# A nanobody against a DUF1795 protein, mutation by mutation

The starting design is a nanobody (VHH) that sits against a DUF1795 domain-containing protein from Myxococcota, mainly through its third binding loop, CDR3. All structures and effects here are computed predictions, not measurements, and real binding may differ.

Target sequence, possibly one domain of the protein: MGTPSFLRRVVAAAALLCLTPACSGGWVGHGDTYYARPGKKAVPGEATFRFGLPGGSWEPIKEKGVQVAWASRDFPAVINVSGQCERHGDSSLEQFTDHLRIDFREWKILSQTTEPLAGRDAVRTVVEGELDGVTATTLEFVVLKKDGCLFDFQLIAAPGHHASAKPDFDRVVAAFKYPL

Starting nanobody: QVQLVESGGGLVQAGGSLRLSCAASGLTLSDYSMAWFRRAPGKEREFVAAIVRGDGTTYYADSVKGRFTISRDHAKNTVSLQMNSLRPEDTAVYYCAATRIKVFPGYNNDDRYNYWGQGTRVTVSA

In silico complex, binder last:
Amino acid sequence: MGTPSFLRRVVAAAALLCLTPACSGGWVGHGDTYYARPGKKAVPGEATFRFGLPGGSWEPIKEKGVQVAWASRDFPAVINVSGQCERHGDSSLEQFTDHLRIDFREWKILSQTTEPLAGRDAVRTVVEGELDGVTATTLEFVVLKKDGCLFDFQLIAAPGHHASAKPDFDRVVAAFKYPL
Amino acid sequence: QVQLVESGGGLVQAGGSLRLSCAASGLTLSDYSMAWFRRAPGKEREFVAAIVRGDGTTYYADSVKGRFTISRDHAKNTVSLQMNSLRPEDTAVYYCAATRIKVFPGYNNDDRYNYWGQGTRVTVSA
């Protein structure tokens, strides 16, 4: 038999921690905004930014090194979004392989273009390579720098599934906003 | 409420076989990707095998390929791991796990799985 006072205090504490922007130092899984804490850092160099939603078939997931991530129920694909300030490098592929903790090898660029995003030039790159022994894995990156921060959108799709996931990925990228 | 219960662990001699079972309740197997993971003493939990939601595509860790077979039975709502040609290094606690996403190579680590059983112990003697 649970005590009412314990359950009320647990619910109230969770509600207080979730209801105010100052208490949320991250993404809540269903919102369109990642909040970095003002004047404090939960992770060094995090930015507060907005993004598009990929659709109802995408499940929020946790990924090391990124603030926002989803995996699809309908096709084998993952979308990652990060906004990092206070960094020394500019290689999203190096960061990608590091946070996956796996080997992405023998990749080649299929296309690379520049497009406007949030008042800056963003670089969109599509590569194909071998991910953990699986050939023809497609990765798509959209990367931009703004106000000392690097924003990186990544789509990872199993062989044959890039085209299916791309419209949902493009929706996430298209609604990007920083600063808010 | 999703619940996963493993069974079938035990002591077996090297070269032998063992079949693990995972009884699932509160989920429909076709809606979930199911996997087996294992944790050997002093080591981190590692991926063994997965069967993907929907079409039932299977994936295996290189160390078990050709020796282990994952399968599912929709009528009994169970997932099984047939383990053949067992070696002492297969000694571990084996866990059943489930997720609603489609898993794939490079993205099938334990962070992808939301539901876990308590584990069943397998000991392979020399």
């Amino acid at each position: 038999m649970g005590t009412p006072s314990f359950l009320r205090r647990v619910v109230a504490a969770a509600a207080l921690l979730c209801l105010t922007p100052a208490c949320s130092g991250g993404w809540v899984g269903h919102g369109d905004t990642y909040y970095a804490r003002p004047g404090k850092k939960a992770v060094p160099g995090e930015a507060t930014f907005r993004f598009g939603l990929p659709g109802g078939s995408w499940e929020p997931i946790k990924e090391k090194g990124v603030q926002v991530a989803w995996a699809s129920r309908d096709f084998p694909a993952v979308i990652n979004v990060s906004g990092q300030c206070e960094r020394h490098g500019d290689s999203s592929l190096e960061q990608f392989t590091d946070h996956l903790r796996i080997d992405f090898r023998e990749w080649k660029i299929l296309s690379q273009t520049t497009e406007p995003l949030a008042g800056r030039d963003a670089v969109r790159t599509v590569v194909e390579g071998e991910l953990d022994g699986v050939t023809a894995t497609t990765l798509e990156f959209v990367v931009l720098k703004k106000d000392g921060c690097l924003f990186d959108f990544q789509l990872i799709a199993a062989p044959g599934h890039h085209a299916s996931a791309k419209p949902d990925f493009d929706r996430v990228v298209a609604a990007f906003k920083y600063p808010l | 409420q999703v619940q996963l219960v493993e069974s079938g662990g035990g002591l077996v001699q090297a070269g032998g076989s063992l079949r693990l079972s995972c009884a699932a309740s509160g989920l429909t197997l076709s809606d979930y990707s199911m996997a087996w993971f294992r944790r050997a003493p002093g080591k981190e939990r590692e991926f063994v095998a997965a069967i993907v939601r929907g079409d039932g595509t299977t994936y295996y860790a290189d160390s078990v390929k050709g020796r282990f077979t994952i399968s599912r039975d929709h009528a009994k709502n169970t997932v099984s791991l047939q383990m053949n040609s067992l070696r002492p290094e297969d000694t571990a606690v084996y866990y059943c796990a489930a997720t609603r996403i489609k898993v794939f190579p490079g993205y099938n680590n334990d962070d992808r799985y939301n539901y876990w059983g308590q584990g069943t112990r397998v000991t392979v003697s020399a």

Numbering is sequential along each chain, not by an antibody scheme. In CDR3, Arg100 and Arg112 form salt bridges with target Glu59 and Glu63, respectively. Between them, Ile101 and Lys102 lie along the target around Ser72, while the loop's Phe104, Pro105 and Tyr107 meet a largely hydrophobic surface. From CDR2, Arg53 reaches target Arg73.

Every mutation is in the nanobody, and each mutant is compared with the baseline, the best design so far.

## CDR3 and the target's strands

Q: Lys102 shares a backbone hydrogen bond with target Ser72 and rests against target Asp74, Phe75 and Pro76. What comes of changing lysine 102 to phenylalanine?

A: The mutant is predicted to bind more weakly. It cannot be placed reliably on the target, but a rigid ring may fit poorly where a flexible, charged chain lies beside an aspartate.

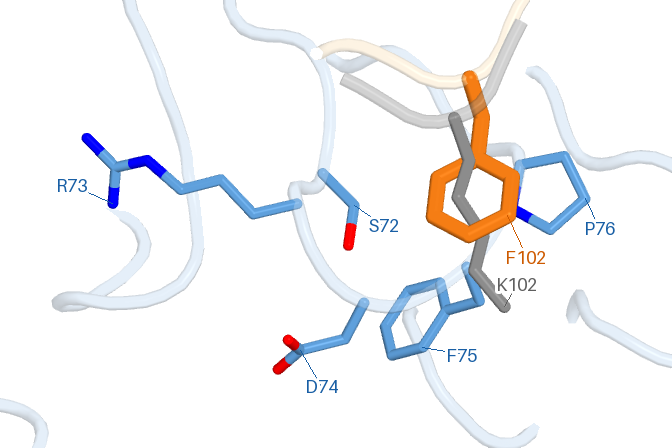
Lysine 102 to phenylalanine, with the old side chain gray, the new one orange and target Ser72 through Pro76 blue. Only one of the repeated predictions is pictured each time, with dashes for its possible hydrogen bonds; only those that persist from model to model count as bonds in the text.

Q: Arg112 touches target Ile61 and pairs with target Glu63. How does mutating arginine 112 to glutamine fare?

A: This is predicted to be very damaging, and the binding arrangement becomes uncertain. Glutamine is shorter and neutral, so loss of the salt bridge is the likely cause.

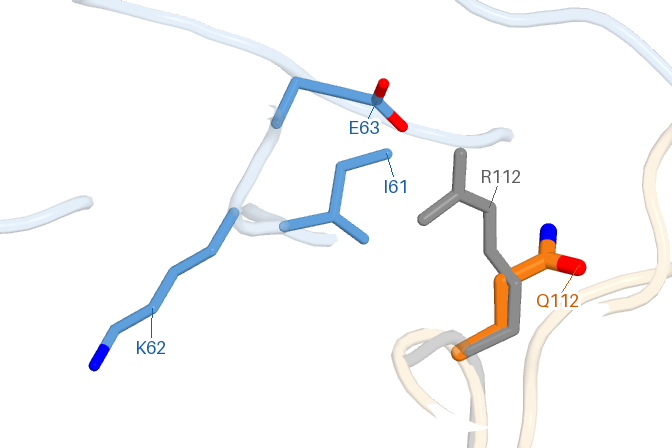
Arginine 112 to glutamine, beside target Ile61, Lys62 and Glu63.

Q: What about lysine 102 to leucine, where the lysine meets target Ser72 and Asp74 through Pro76?

A: Weaker binding is predicted, with no dependable picture of the complex. Leucine offers hydrocarbon without a ring, which suggests that greasiness alone cannot replace lysine's reach and charge.

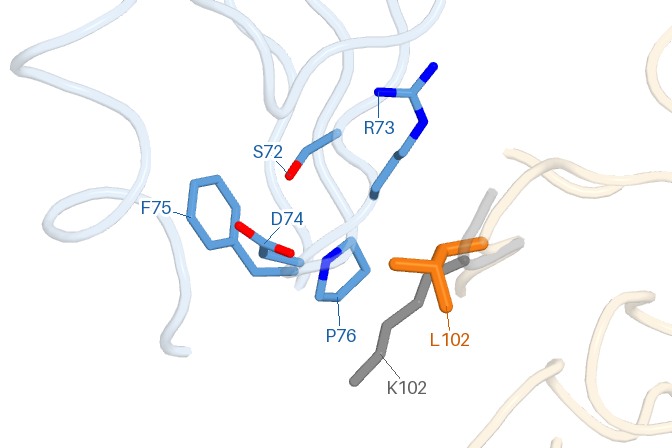
Lysine 102 to leucine, with target Ser72 through Pro76.

Q: Asp111 has no consistent contact with the target. Does changing aspartate 111 to arginine matter?

A: Yes, the charge reversal is predicted to be damaging. The mutant's placement is unclear, and the contacts do not explain the result.

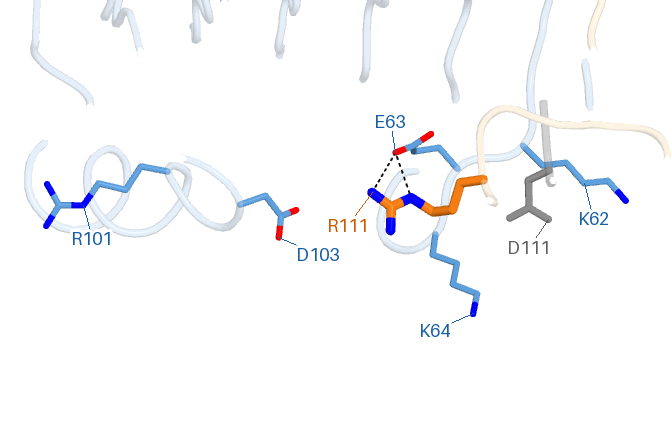
Aspartate 111 to arginine, near target Lys62, Glu63 and Lys64.

Q: Ile101 nestles against target Glu59 and Ala71. What is the effect of mutating isoleucine 101 to tyrosine?

A: The nanobody is predicted to bind more weakly. Its new contacts are uncertain, though tyrosine may be too bulky for this spot.

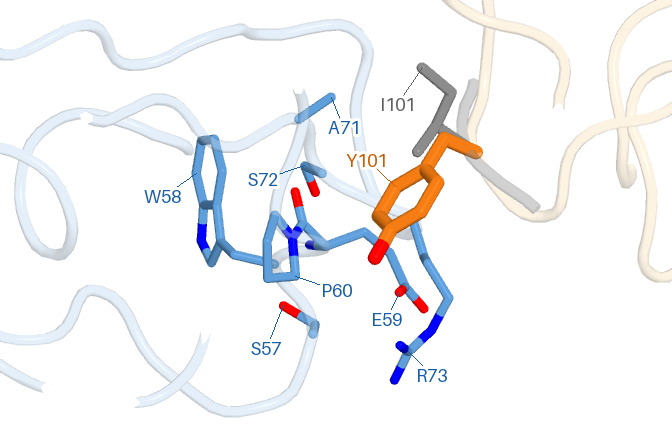
Isoleucine 101 to tyrosine, with target residues including Glu59, Ala71 and Ser72.

Q: Arg100 forms a salt bridge with target Glu59 and also lies against the positively charged target Arg73. What follows from changing arginine 100 to threonine?

A: This mutant is predicted to bind much more tightly and becomes the baseline. Thr100 hydrogen-bonds to target Glu59, and the backbone of nanobody Gly106 gains a hydrogen bond to target Asp132. A small, neutral side chain probably relieves repulsion from Arg73 while still giving the glutamate a partner.

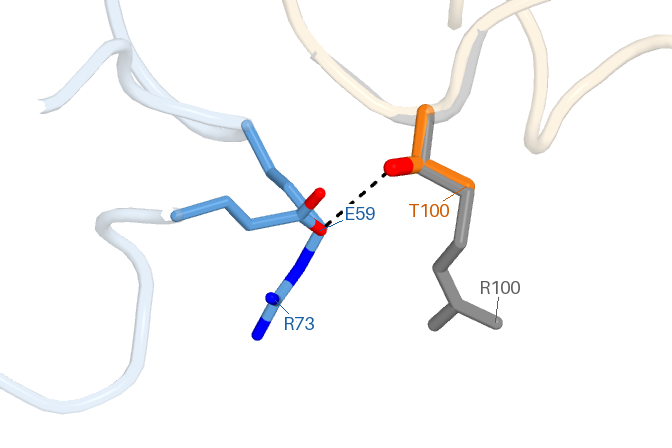
Arginine 100 to threonine, with target Glu59 and Arg73.

## Around target Arg73

Q: In CDR2, Arg53 touches target Arg73, bringing like charges together. What happens on mutating arginine 53 to glutamate?

A: Binding is predicted to be much weaker, and no clear arrangement emerges. Simple charge matching would favor glutamate, so it fails to explain this outcome. The nanobody's arginine may supply packing that a shorter side chain cannot.

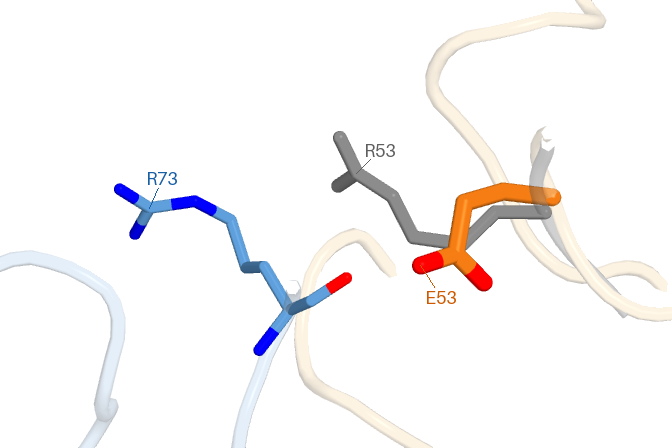
Arginine 53 to glutamate, beside target Arg73.

Q: Lys102 now lies along target Arg73 through Pro76 and hydrogen-bonds to the backbones of target Ser72 and Asp74. How does lysine 102 to glycine compare?

A: The mutation is predicted to be highly damaging, leaving the nanobody's position in doubt. Glycine could still make the backbone bond to Ser72, so the likelier costs are lost side-chain contacts and a floppier loop.

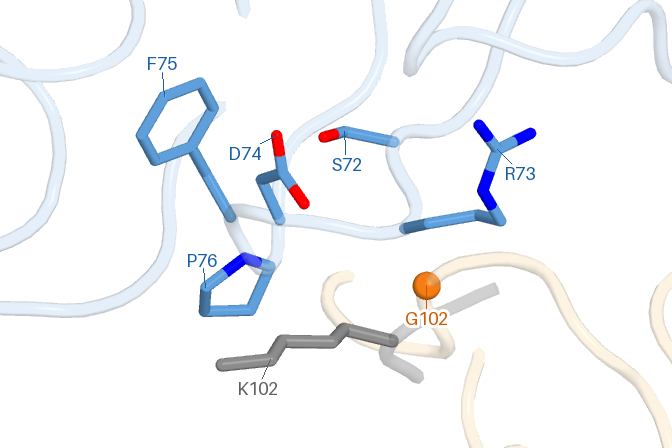
Lysine 102 to glycine, with target Ser72 through Pro76.

Q: Ile101 contacts target Glu59, Ala71 and Ser72 in this baseline. What does changing isoleucine 101 to leucine do?

A: The mutant is predicted to bind far more weakly and has no trustworthy placement. The two side chains are the same size, so shape seems to matter: isoleucine branches next to the backbone, which may both fit the surface and favor an extended chain.

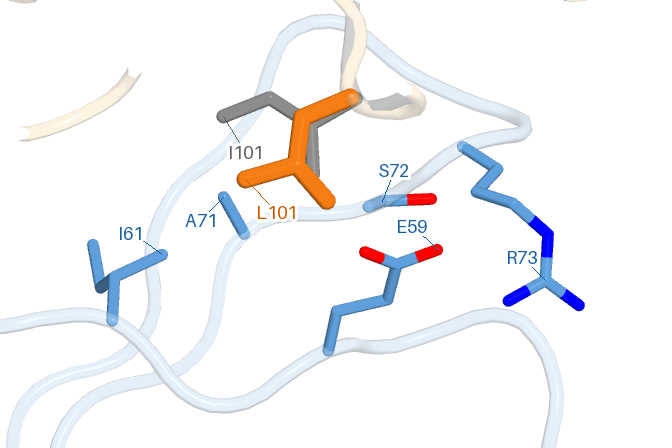
Isoleucine 101 to leucine, near target Glu59, Ala71 and Ser72.

## The middle and return of CDR3

Q: Asp110 makes no lasting contact with the target. What results from mutating aspartate 110 to glutamate?

A: It is predicted to be advantageous, and Glu110 joins Thr100 in the baseline. The glutamate has no steady partner on the target either, but the nanobody shifts. Its Phe104 gives up packing against target Pro76, Ala77 and Val78, gains a backbone hydrogen bond with Ala77, and meets target Leu131 and Val134. This reseating may account for the gain, though how the mutation causes it is unclear.

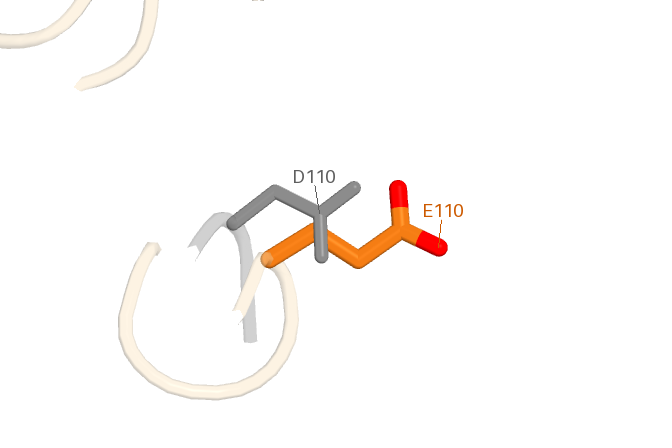
Aspartate 110 to glutamate, with no target residue near enough to show.

Q: Pro105 now rests on target Ala77, Val78 and Ile156. How does the design respond to proline 105 to glycine?

A: Much weaker binding is predicted, and the complex is poorly defined. Proline's ring both covers hydrophobic surface and restricts the backbone, and glycine probably sacrifices both benefits.

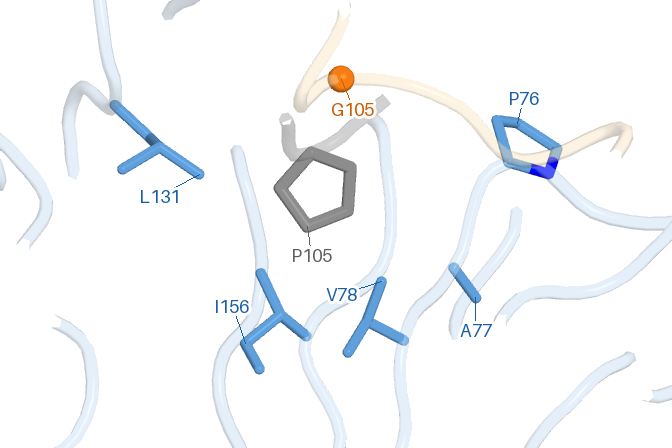
Proline 105 to glycine, near target Ala77, Val78 and Ile156.

Q: Val103 lies between the nanobody's Lys102 and Phe104 without steadily touching the target. What about valine 103 to proline?

A: The mutant is predicted to bind more tightly, so Pro103 is carried forward. It makes no regular target contact itself, but neighboring Lys102 picks up a hydrogen bond to the backbone of target Asp74, as in an earlier baseline. Proline may hold the loop in a shape that presents its neighbors well.

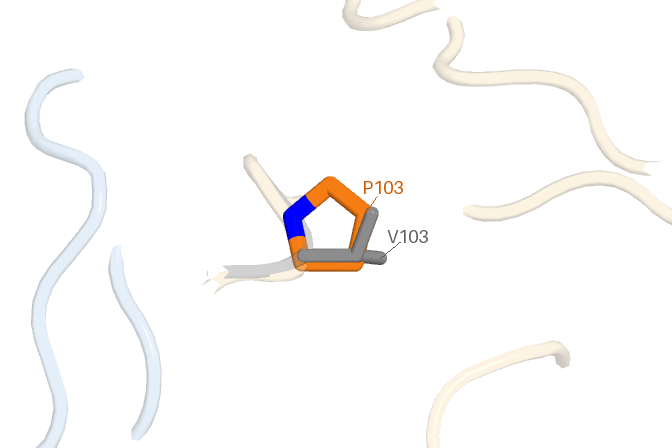
Valine 103 to proline, with no target residue close enough to draw.

## The strand face and the hydrophobic patch

Q: Ile101 still sits against target Glu59, Ala71 and Ser72. What comes of mutating isoleucine 101 to serine?

A: This is predicted to be severely damaging. Ser101 keeps only the contact with target Ala71, and is probably too small and polar for the site. Together with tyrosine and leucine, it points to a need for isoleucine's particular size and shape.

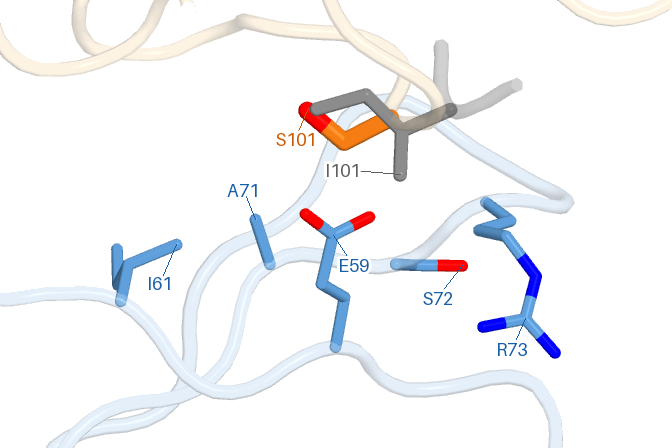
Isoleucine 101 to serine, with target Glu59, Ala71 and Ser72.

Q: Arg112 retains its contact with target Ile61 and its salt bridge to target Glu63. How does arginine 112 to threonine fare?

A: The nanobody is predicted to bind much more weakly. Thr112 has no stable target contact, and the binder moves. Its Phe104 meets target Pro76 but loses target Val134 and the backbone bond to target Ala77, while its Pro105 also parts from Ala77. As with glutamine, the missing salt bridge seems responsible, and it may help seat the whole loop.

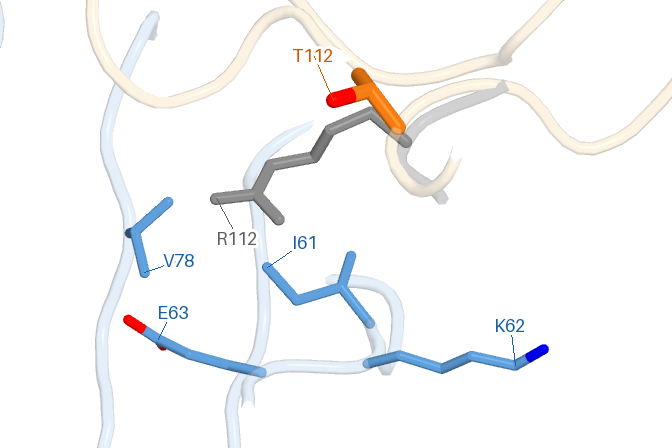
Arginine 112 to threonine, near target Ile61, Lys62, Glu63 and Val78.

Q: Phe104 bonds through its backbone to target Ala77 and lies among target Leu131, Val134, Thr137 and Ala158. What is the effect of phenylalanine 104 to histidine?

A: The mutation is predicted to be very damaging, with no reliable fit to the target. Histidine's smaller, more polar ring is probably a poor match for this mostly hydrophobic patch.

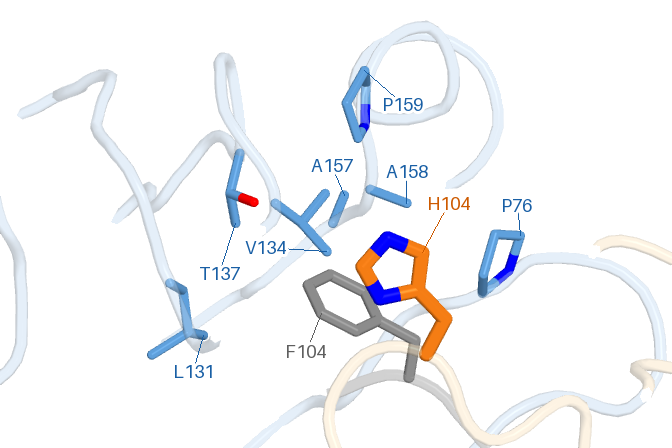
Phenylalanine 104 to histidine, among target Leu131, Val134, Thr137 and Ala158.

## The whole interface

The best design combines arginine 100 to threonine, aspartate 110 to glutamate and valine 103 to proline. It is predicted to bind much more tightly than the start, and its interface is modelled with confidence.

Final nanobody: QVQLVESGGGLVQAGGSLRLSCAASGLTLSDYSMAWFRRAPGKEREFVAAIVRGDGTTYYADSVKGRFTISRDHAKNTVSLQMNSLRPEDTAVYYCAATTIKPFPGYNNEDRYNYWGQGTRVTVSA

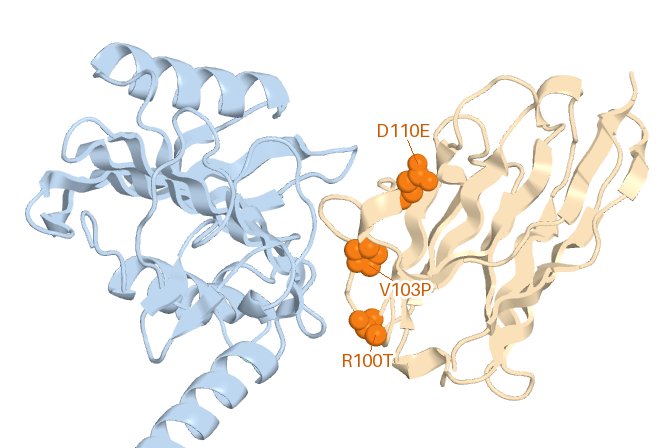
The final complex, with the target pale blue, the nanobody pale orange and the side chains that differ from the start as orange spheres.

The predictions favor a CDR3 that pairs its backbone with target Ser72 and Ala77 and fits closely around them. That calls for isoleucine's branched shape at 101 and a long, positive lysine at 102. The hydrophobic rings of Phe104 and Pro105 cover the target around Leu131 and Ile156, respectively. On either side, a small, neutral hydrogen-bonding residue at 100 suits target Glu59 and Arg73, while arginine at 112 reaches target Glu63. Proline at 103 and glutamate at 110 appear to help indirectly.

The same predictions argue against glycine at 102 or 105, purely hydrophobic replacements at 102, a differently shaped residue at 101, a polar ring at 104 and a neutral residue at 112. They also disfavor reversing the charge of nanobody Arg53, which bonds to the backbone of target Arg73 in the final design, or of nanobody Asp111, which there touches target Lys62.